Q: The target is ATPase AAA from Halococcus thailandensis.

Target sequence: MLRTGRFSEKIEVPPPAADTRIALFDAHLSAPVDGIDPEAIGARTDGFVASDMANVAERSARKAMQRAKSETGSGEVTQQDVMEAVSEVDSGQ

Starting minibinder: SARERLRRLIERADFSSPEGELAVERDIARALARGEISPIEYLRLKQEVRRRARKVAPDTPERRAARAANQRATARLYREFYLARQ

Predicted complex (target, then binder):
């Protein structure tokens, strides 16, 4: 890649803005939410791309479903579920 | 404004009925898809709907299932029409 300008321009598409990241999170979320602070989602996901936001939504829903199976929840995604999912995606887990 | 219209709709809805809750949620989702409200406001309004519904009706498994199906349908519509225009 001696001329990285062509390649860099393609991969330099800016990450989505906070409002777009919040919308992407919701668009991929298959479970209802309760007690979510959408501004915190935007603030904690700086630099996340669309696939990261989808992963956050999927993990959040999984946590809520696991809680419902263990009798301690209604199956609604909480702020804690989201923040744990963000941390996991951010760390590559 | 769309925000004011949606808040009035929420105030007047019959949340004892699952259909009343789902209709309001669909209107909120349509407003987001049209760009009339922000994603922040969209999530806040949906949560207000849930808070009001919880006060007046039990959240039976059937009601939870209907709400989940509605969410999936509106999320697909949102992705198709709104995010494709990013």
């Amino acid at each position: 890649m001696l001329r990285t300008g062509r390649f860099s321009e393609k991969i330099e598409v800016p990450p989505p803005a906070a409002d777009t990241r919040i919308a992407l999170f919701d668009a991929h979320l298959s479970a209802p939410v309760d007690g979510i602070d959408p501004e915190a989602i935007g603030a904690r996901t700086d630099g996340f791309v669309a696939s990261d936001m989808a992963n956050v939504a999927e993990r959040s829903a999984r946590k809520a479903m696991q809680r419902a199976k263990s009798e301690t929840g209604s199956g609604e995604v909480t702020q804690q579920d989201v923040m744990e999912a963000v941390s996991e995606v951010d760390s590559g887990q | 404004s769309a925000r004011e219209r949606l808040r009035r709709l929420i105030e007047r809805a019959d949340f004892s009925s699952p259909e009343g809750e789902l209709a309001v949620e669909r209107d909120i989702a349509r407003a987001l898809a049209r760009g009339e409200i922000s994603p922040i406001e969209y999530l806040r309004l949906k949560q207000e709907v849930r808070r009001r519904a919880r006060k007046v009706a039990p959240d039976t498994p059937e009601r939870r299932a209907a709400r989940a199906a509605n969410q999936r349908a509106t999320a697909r519509l949102y992705r198709e029409f709104y995010l494709a225009r990013q």

A: All structures and binding outcomes here are computed predictions, not measurements.

Q: What does p.Ala68Val/p.Ala75Val do? In the binder's helix 4, Ala68 has no steady contact, while Ala75 rests on the target's Ala27.

A: Computed binding holds level, so the starting design remains the template, our best so far. Val68 grazes the target's Ser30 and Val75 still meets Ala27, suggesting that the extra bulk adds little.

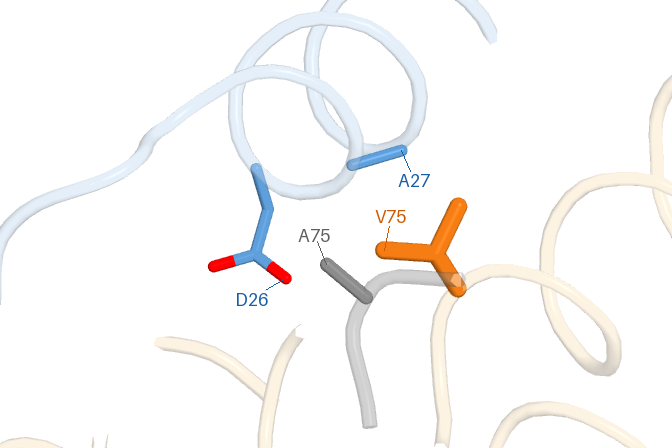
Mutation p.Ala75Val near the target's Asp26 and Ala27, with the old side chain gray, the new one orange and target residues blue. Each close-up shows one of several predicted models, with close polar atoms joined by dashes; the text goes by what most predictions agree on, which may be fewer bonds.

Q: And p.Tyr42Arg, in helix 3? The tyrosine lies against the target's Asp26 and hydrogen-bonds to it.

A: Computed binding goes up sharply, and this variant becomes the template. Arg42 forms a salt bridge with Asp26, and the binder's Leu43 gains contact with the target's Phe25. The gain could come from pairing charges, removing the bulky ring, or both.

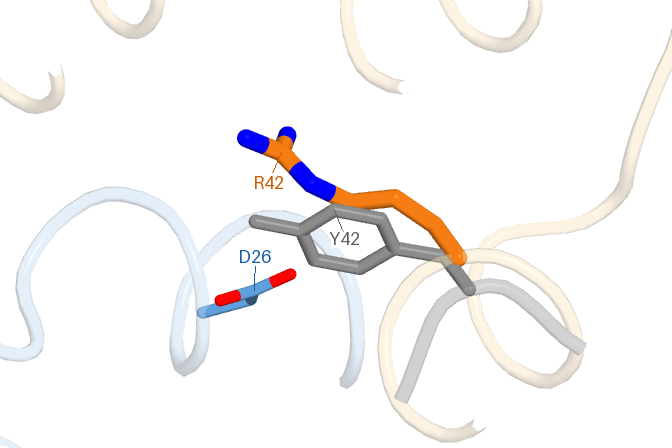
Mutation p.Tyr42Arg beside the target's Asp26.

Q: Arg54, also in helix 3, makes salt bridges with the target's Asp34 and Glu76. What happens with p.Arg54Tyr?

A: Computed binding goes down steeply. Tyr54 finds no lasting partner, probably because a neutral ring cannot replace a positive charge between two acidic side chains.

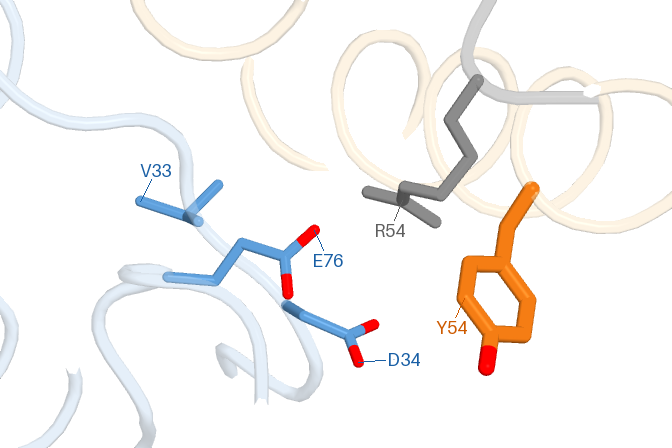
Mutation p.Arg54Tyr with the target's Val33, Asp34 and Glu76.

Q: How about p.Gln47Phe? This helix 3 glutamine touches the target's Val33 and Ile36 and hydrogen-bonds to the backbone of Gly35 and Ile36.

A: It sends computed binding far down. The complex cannot be placed with confidence, so the new contacts are unknown. Phenylalanine's side chain cannot make those hydrogen bonds, a plausible cause.

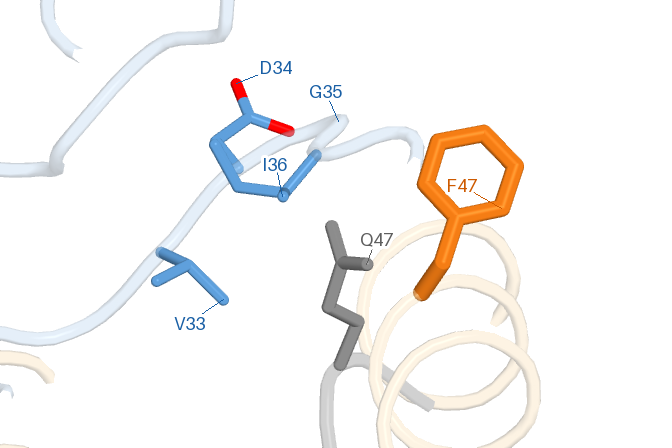
Mutation p.Gln47Phe by the target's loop from Val33 to Ile36.

Q: In helix 4, Arg79 hydrogen-bonds to the target's His28. What about p.Arg79His?

A: Computed binding is essentially unchanged. The shorter histidine makes no regular contact, so that hydrogen bond seems dispensable.

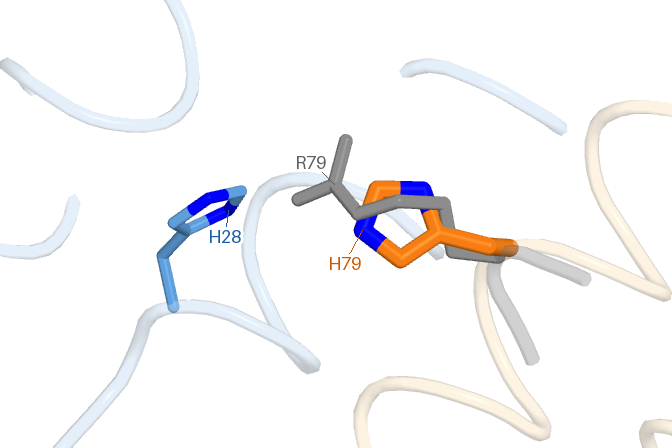
Mutation p.Arg79His near the target's His28.

Q: Take p.Ala13Pro/p.Leu43Phe. Ala13 is in a binder loop with no steady contact; Leu43, in helix 3, nestles against the target's Phe25, Asp26 and Pro38.

A: Computed binding goes down a long way. Pro13 stays off the target, while Phe43 keeps leucine's partners and adds Ile22, Val33 and Ile36. The ring may crowd the site, or proline may strain the binder; the two cannot be separated here.

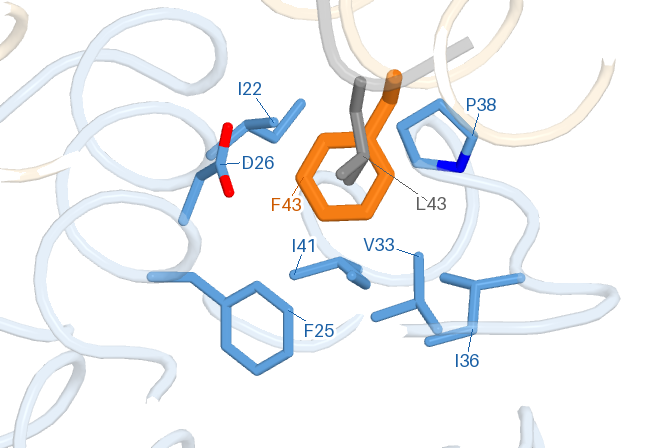
Mutation p.Leu43Phe among the target's Ile22, Phe25, Asp26, Val33, Ile36 and Pro38.

Q: What of p.Ile40Met/p.Leu43Glu? Besides that same leucine, it replaces a helix 3 isoleucine touching the target's Ile22, Pro38 and Glu39.

A: There is a large drop in computed binding. The binder sits differently: Met40 takes over Leu43's former partners, and Glu43 hydrogen-bonds to the target's backbone at Gly35 and Ile36. A charge may be unwelcome in leucine's largely nonpolar site, though either mutation could be responsible.

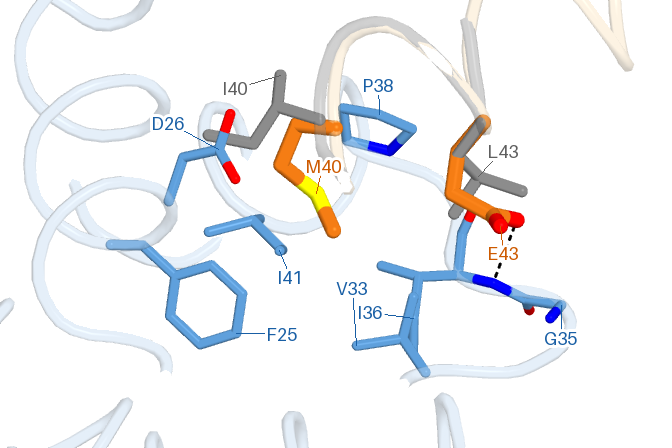
Mutations p.Ile40Met/p.Leu43Glu near the target's Phe25, Asp26, Ile36 and Pro38, with the old binder laid onto the new pose.

Q: Back at Ala75, which touches the target's Ala27, what does p.Ala75Leu do?

A: Computed binding stays about where it was. Leucine reaches only that same alanine, so a bigger hydrophobic group apparently has nothing more to grip.

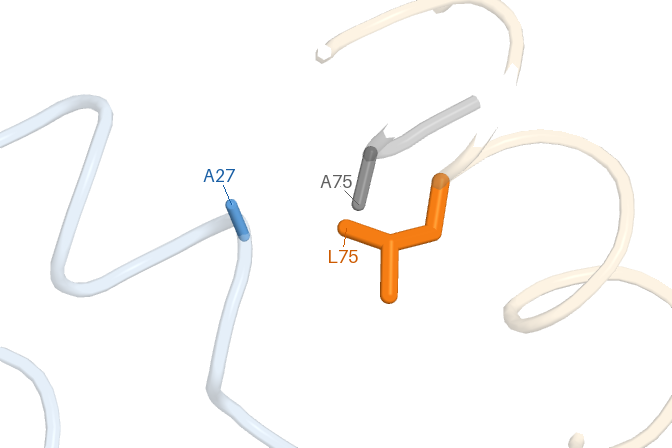
Mutation p.Ala75Leu beside the target's Ala27.

Q: And p.Arg67Ile, where the helix 4 arginine just brushes the target's Pro32?

A: Again computed binding is steady. Ile67 has no persistent contact, suggesting that this light touch matters little.

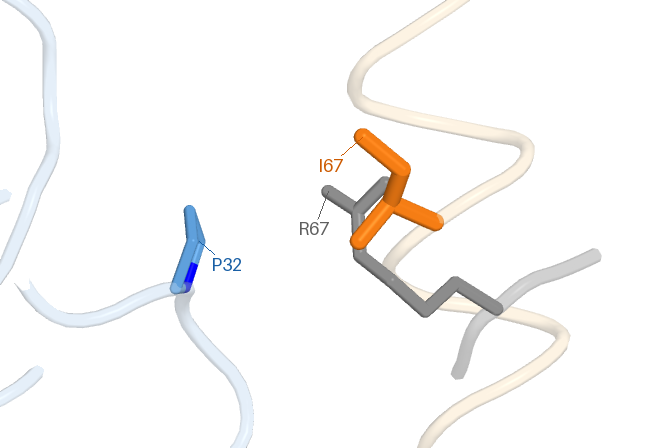
Mutation p.Arg67Ile near the target's Pro32.

Q: What about p.Gln47Asp, at the glutamine bonded to the target's Gly35 and Ile36 backbone?

A: Computed binding goes down heavily. Asp47 keeps the Gly35 bond and the Val33 contact but loses Ile36. It also puts a negative charge near the target's Asp34, so repulsion probably contributes.

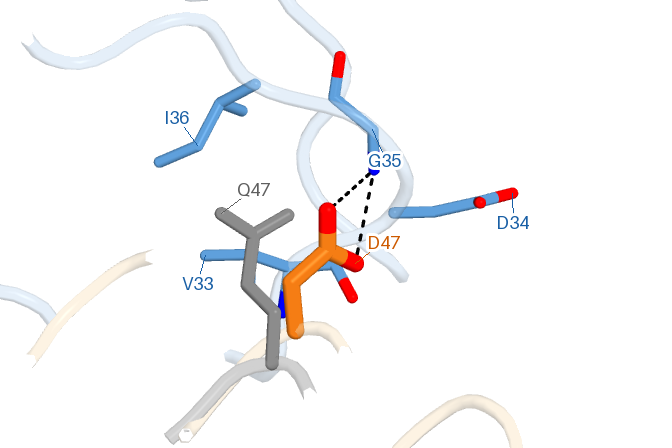
Mutation p.Gln47Asp with the target's Val33, Asp34, Gly35 and Ile36.

Q: How does p.Ile40Ser fare, given isoleucine's contacts with the target's Ile22, Pro38 and Glu39?

A: Computed binding goes up, making this the template. Ser40 still touches Pro38 and hydrogen-bonds to Glu39, while the binder's Arg44 gains a salt bridge with the target's Asp37. A smaller side chain may let helix 3 settle more comfortably.

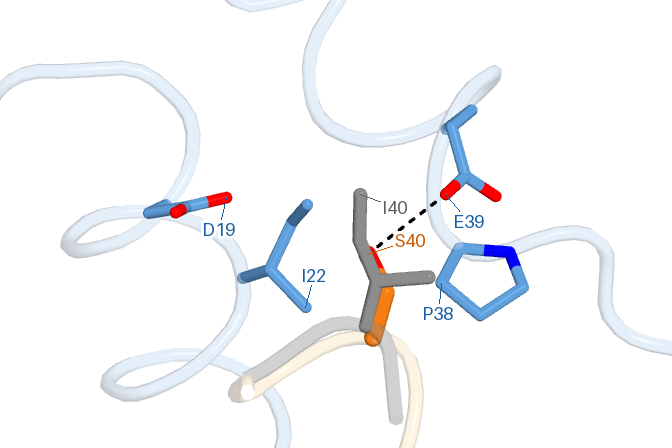
Mutation p.Ile40Ser with the target's Asp19, Ile22, Pro38 and Glu39.

Q: Then p.Gln47Asn, shortening the amide side chain that touches the target's Val33 and Ile36?

A: Down goes computed binding. Asn47 preserves both backbone hydrogen bonds but rests on Gly35 in place of those two hydrophobic residues, and Arg44's bridge to the target's Asp37 disappears. Glutamine's extra reach may help, depending on the surrounding contacts.

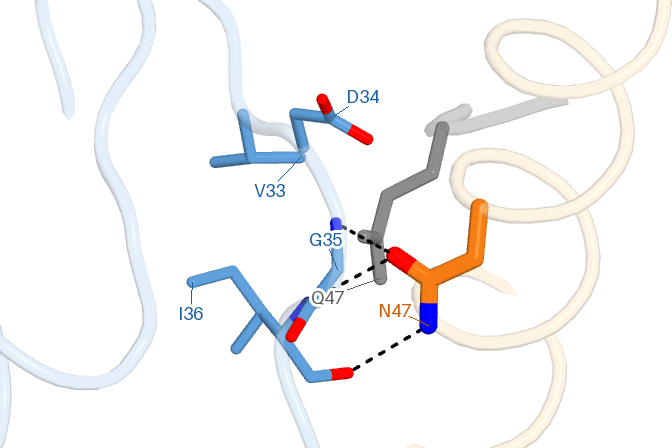
Mutation p.Gln47Asn by the target's Val33, Asp34, Gly35 and Ile36.

Q: Consider p.Arg42Leu/p.Ala75Ser. Arg42 has its salt bridge to the target's Asp26, and Ala75 meets the target's Ala27.

A: Computed binding goes up, and both mutations enter the template. Leu42 lies against Asp26, as Leu43 now does, and Ser75 keeps the Ala27 contact. The salt bridge thus appears unnecessary, although neither mutation can be credited alone.

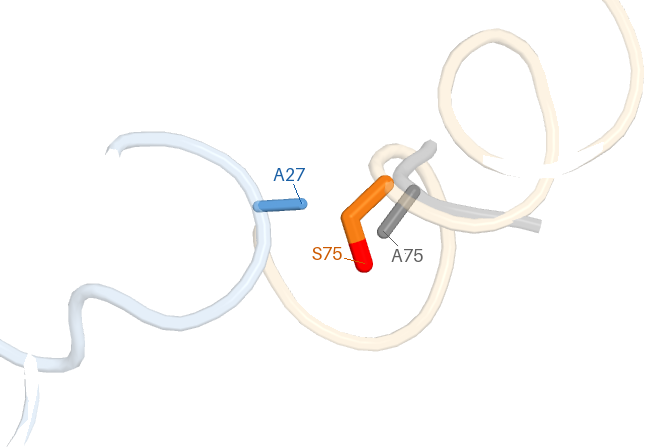
Mutation p.Ala75Ser beside the target's Ala27.

Q: Gln71, in helix 4, hydrogen-bonds to the backbone of the target's Asp26. What follows from p.Gln71Leu?

A: Computed binding goes down. Leu71 touches the target's Ser30 instead, and the binder's Ser75, Arg79 and Leu83 lose their contacts with the target's Ala27 and Leu24. The hydrogen bond probably helps seat this helix.

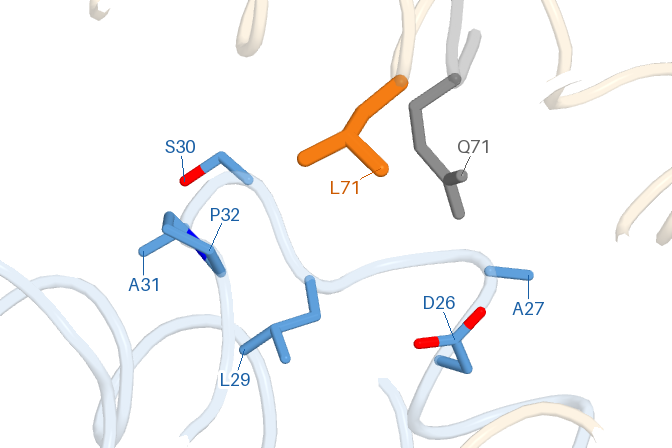
Mutation p.Gln71Leu near the target's Asp26, Ala27, Leu29 and Ser30.

Q: And p.Ser40Ala? The serine touches the target's Pro38 and hydrogen-bonds to Glu39.

A: Computed binding hardly moves, and serine stays. Ala40 retains only the Pro38 contact, suggesting that small size matters more here than the hydroxyl.

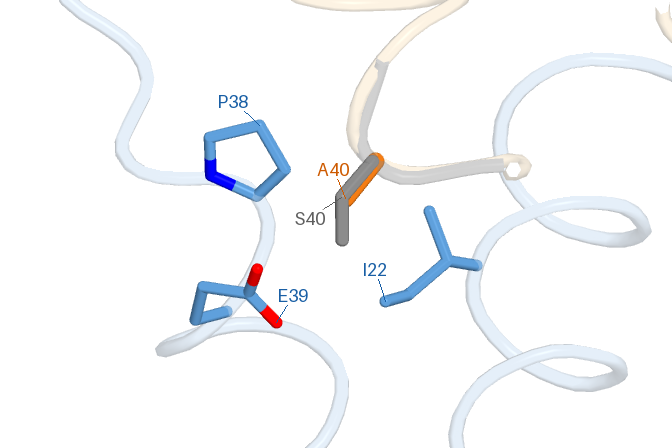
Mutation p.Ser40Ala with the target's Ile22, Pro38 and Glu39.

Q: What about p.Glu25Arg/p.Gln47Asn? The binder's Glu25, in helix 2, has no steady contact, while Gln47 holds the target's loop from Val33 to Ile36.

A: Computed binding is about the same, and the template stands. Arg25 stays clear of the target; Asn47 again keeps both backbone bonds and rests on Gly35. Arg25's charge might compensate near this acidic target, but the template has also changed, and the contacts do not settle why asparagine is tolerated now.

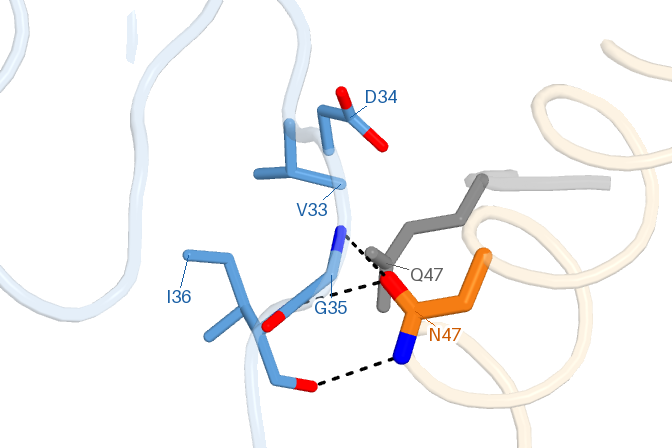
Mutation p.Gln47Asn alongside the target's Val33, Asp34, Gly35 and Ile36.

Q: What does p.Leu42Lys do, where leucine lies against the target's Asp26?

A: It brings computed binding down. Lys42 makes a salt bridge with Asp26, but the binder's Tyr78 loses its hydrogen bond to that residue. Lysine may compete with Asp26's other partners, and arginine's earlier gain may have owed more to removing tyrosine than to adding charge.

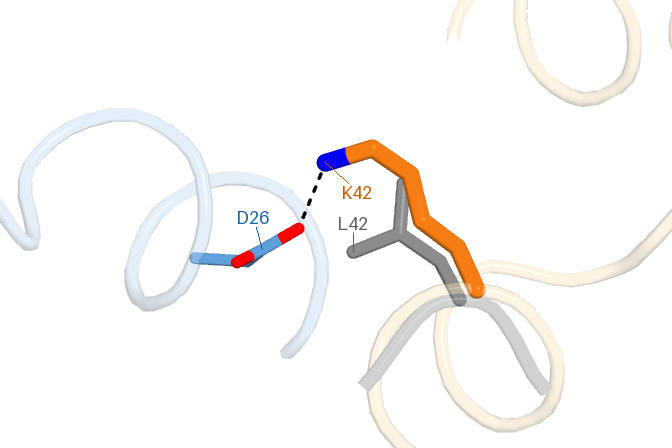
Mutation p.Leu42Lys beside the target's Asp26.

Q: Which design comes out best overall?

A: The one carrying p.Ile40Ser/p.Tyr42Leu/p.Ala75Ser. Its computed binding is far above the starting design's, and its interface is predicted with confidence.

Final sequence: SARERLRRLIERADFSSPEGELAVERDIARALARGEISPSELLRLKQEVRRRARKVAPDTPERRAARAANQRATSRLYREFYLARQ

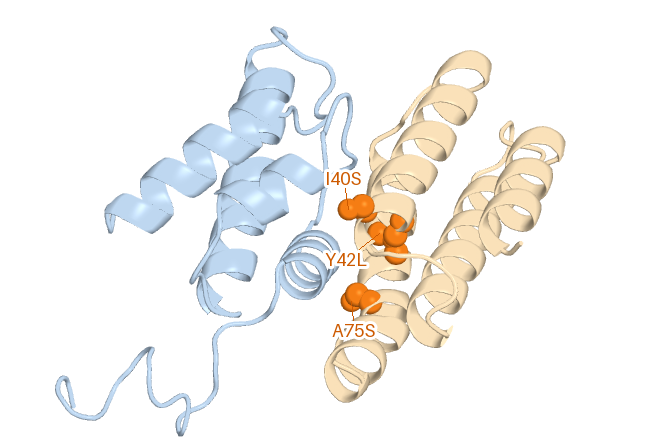
The whole final complex, with the target pale blue, the binder pale orange and side chains that differ from the start as orange spheres.

Q: What does this target want from a binder?

A: The predictions favor an interface carried by helix 3 and supported by helix 4. They favor Arg54's positive charge between the target's Asp34 and Glu76, and a neutral amide at binder position 47, most reliably glutamine, bonded to the target's Gly35 and Ile36 backbone. Around the target's Asp26, the best design has leucines at 42 and 43, a salt bridge from Lys46, and hydrogen bonds from Gln71 and Tyr78. Binder position 40 does best with serine or alanine, while 67, 75 and 79 tolerate change.

The predictions argue against phenylalanine or aspartate at 47, tyrosine at 54 or 42, lysine at 42 and leucine at 71. Bulk or charge at 43 also looks risky, though both appear only in double mutants. Extra contacts or a new salt bridge do not by themselves ensure better computed binding.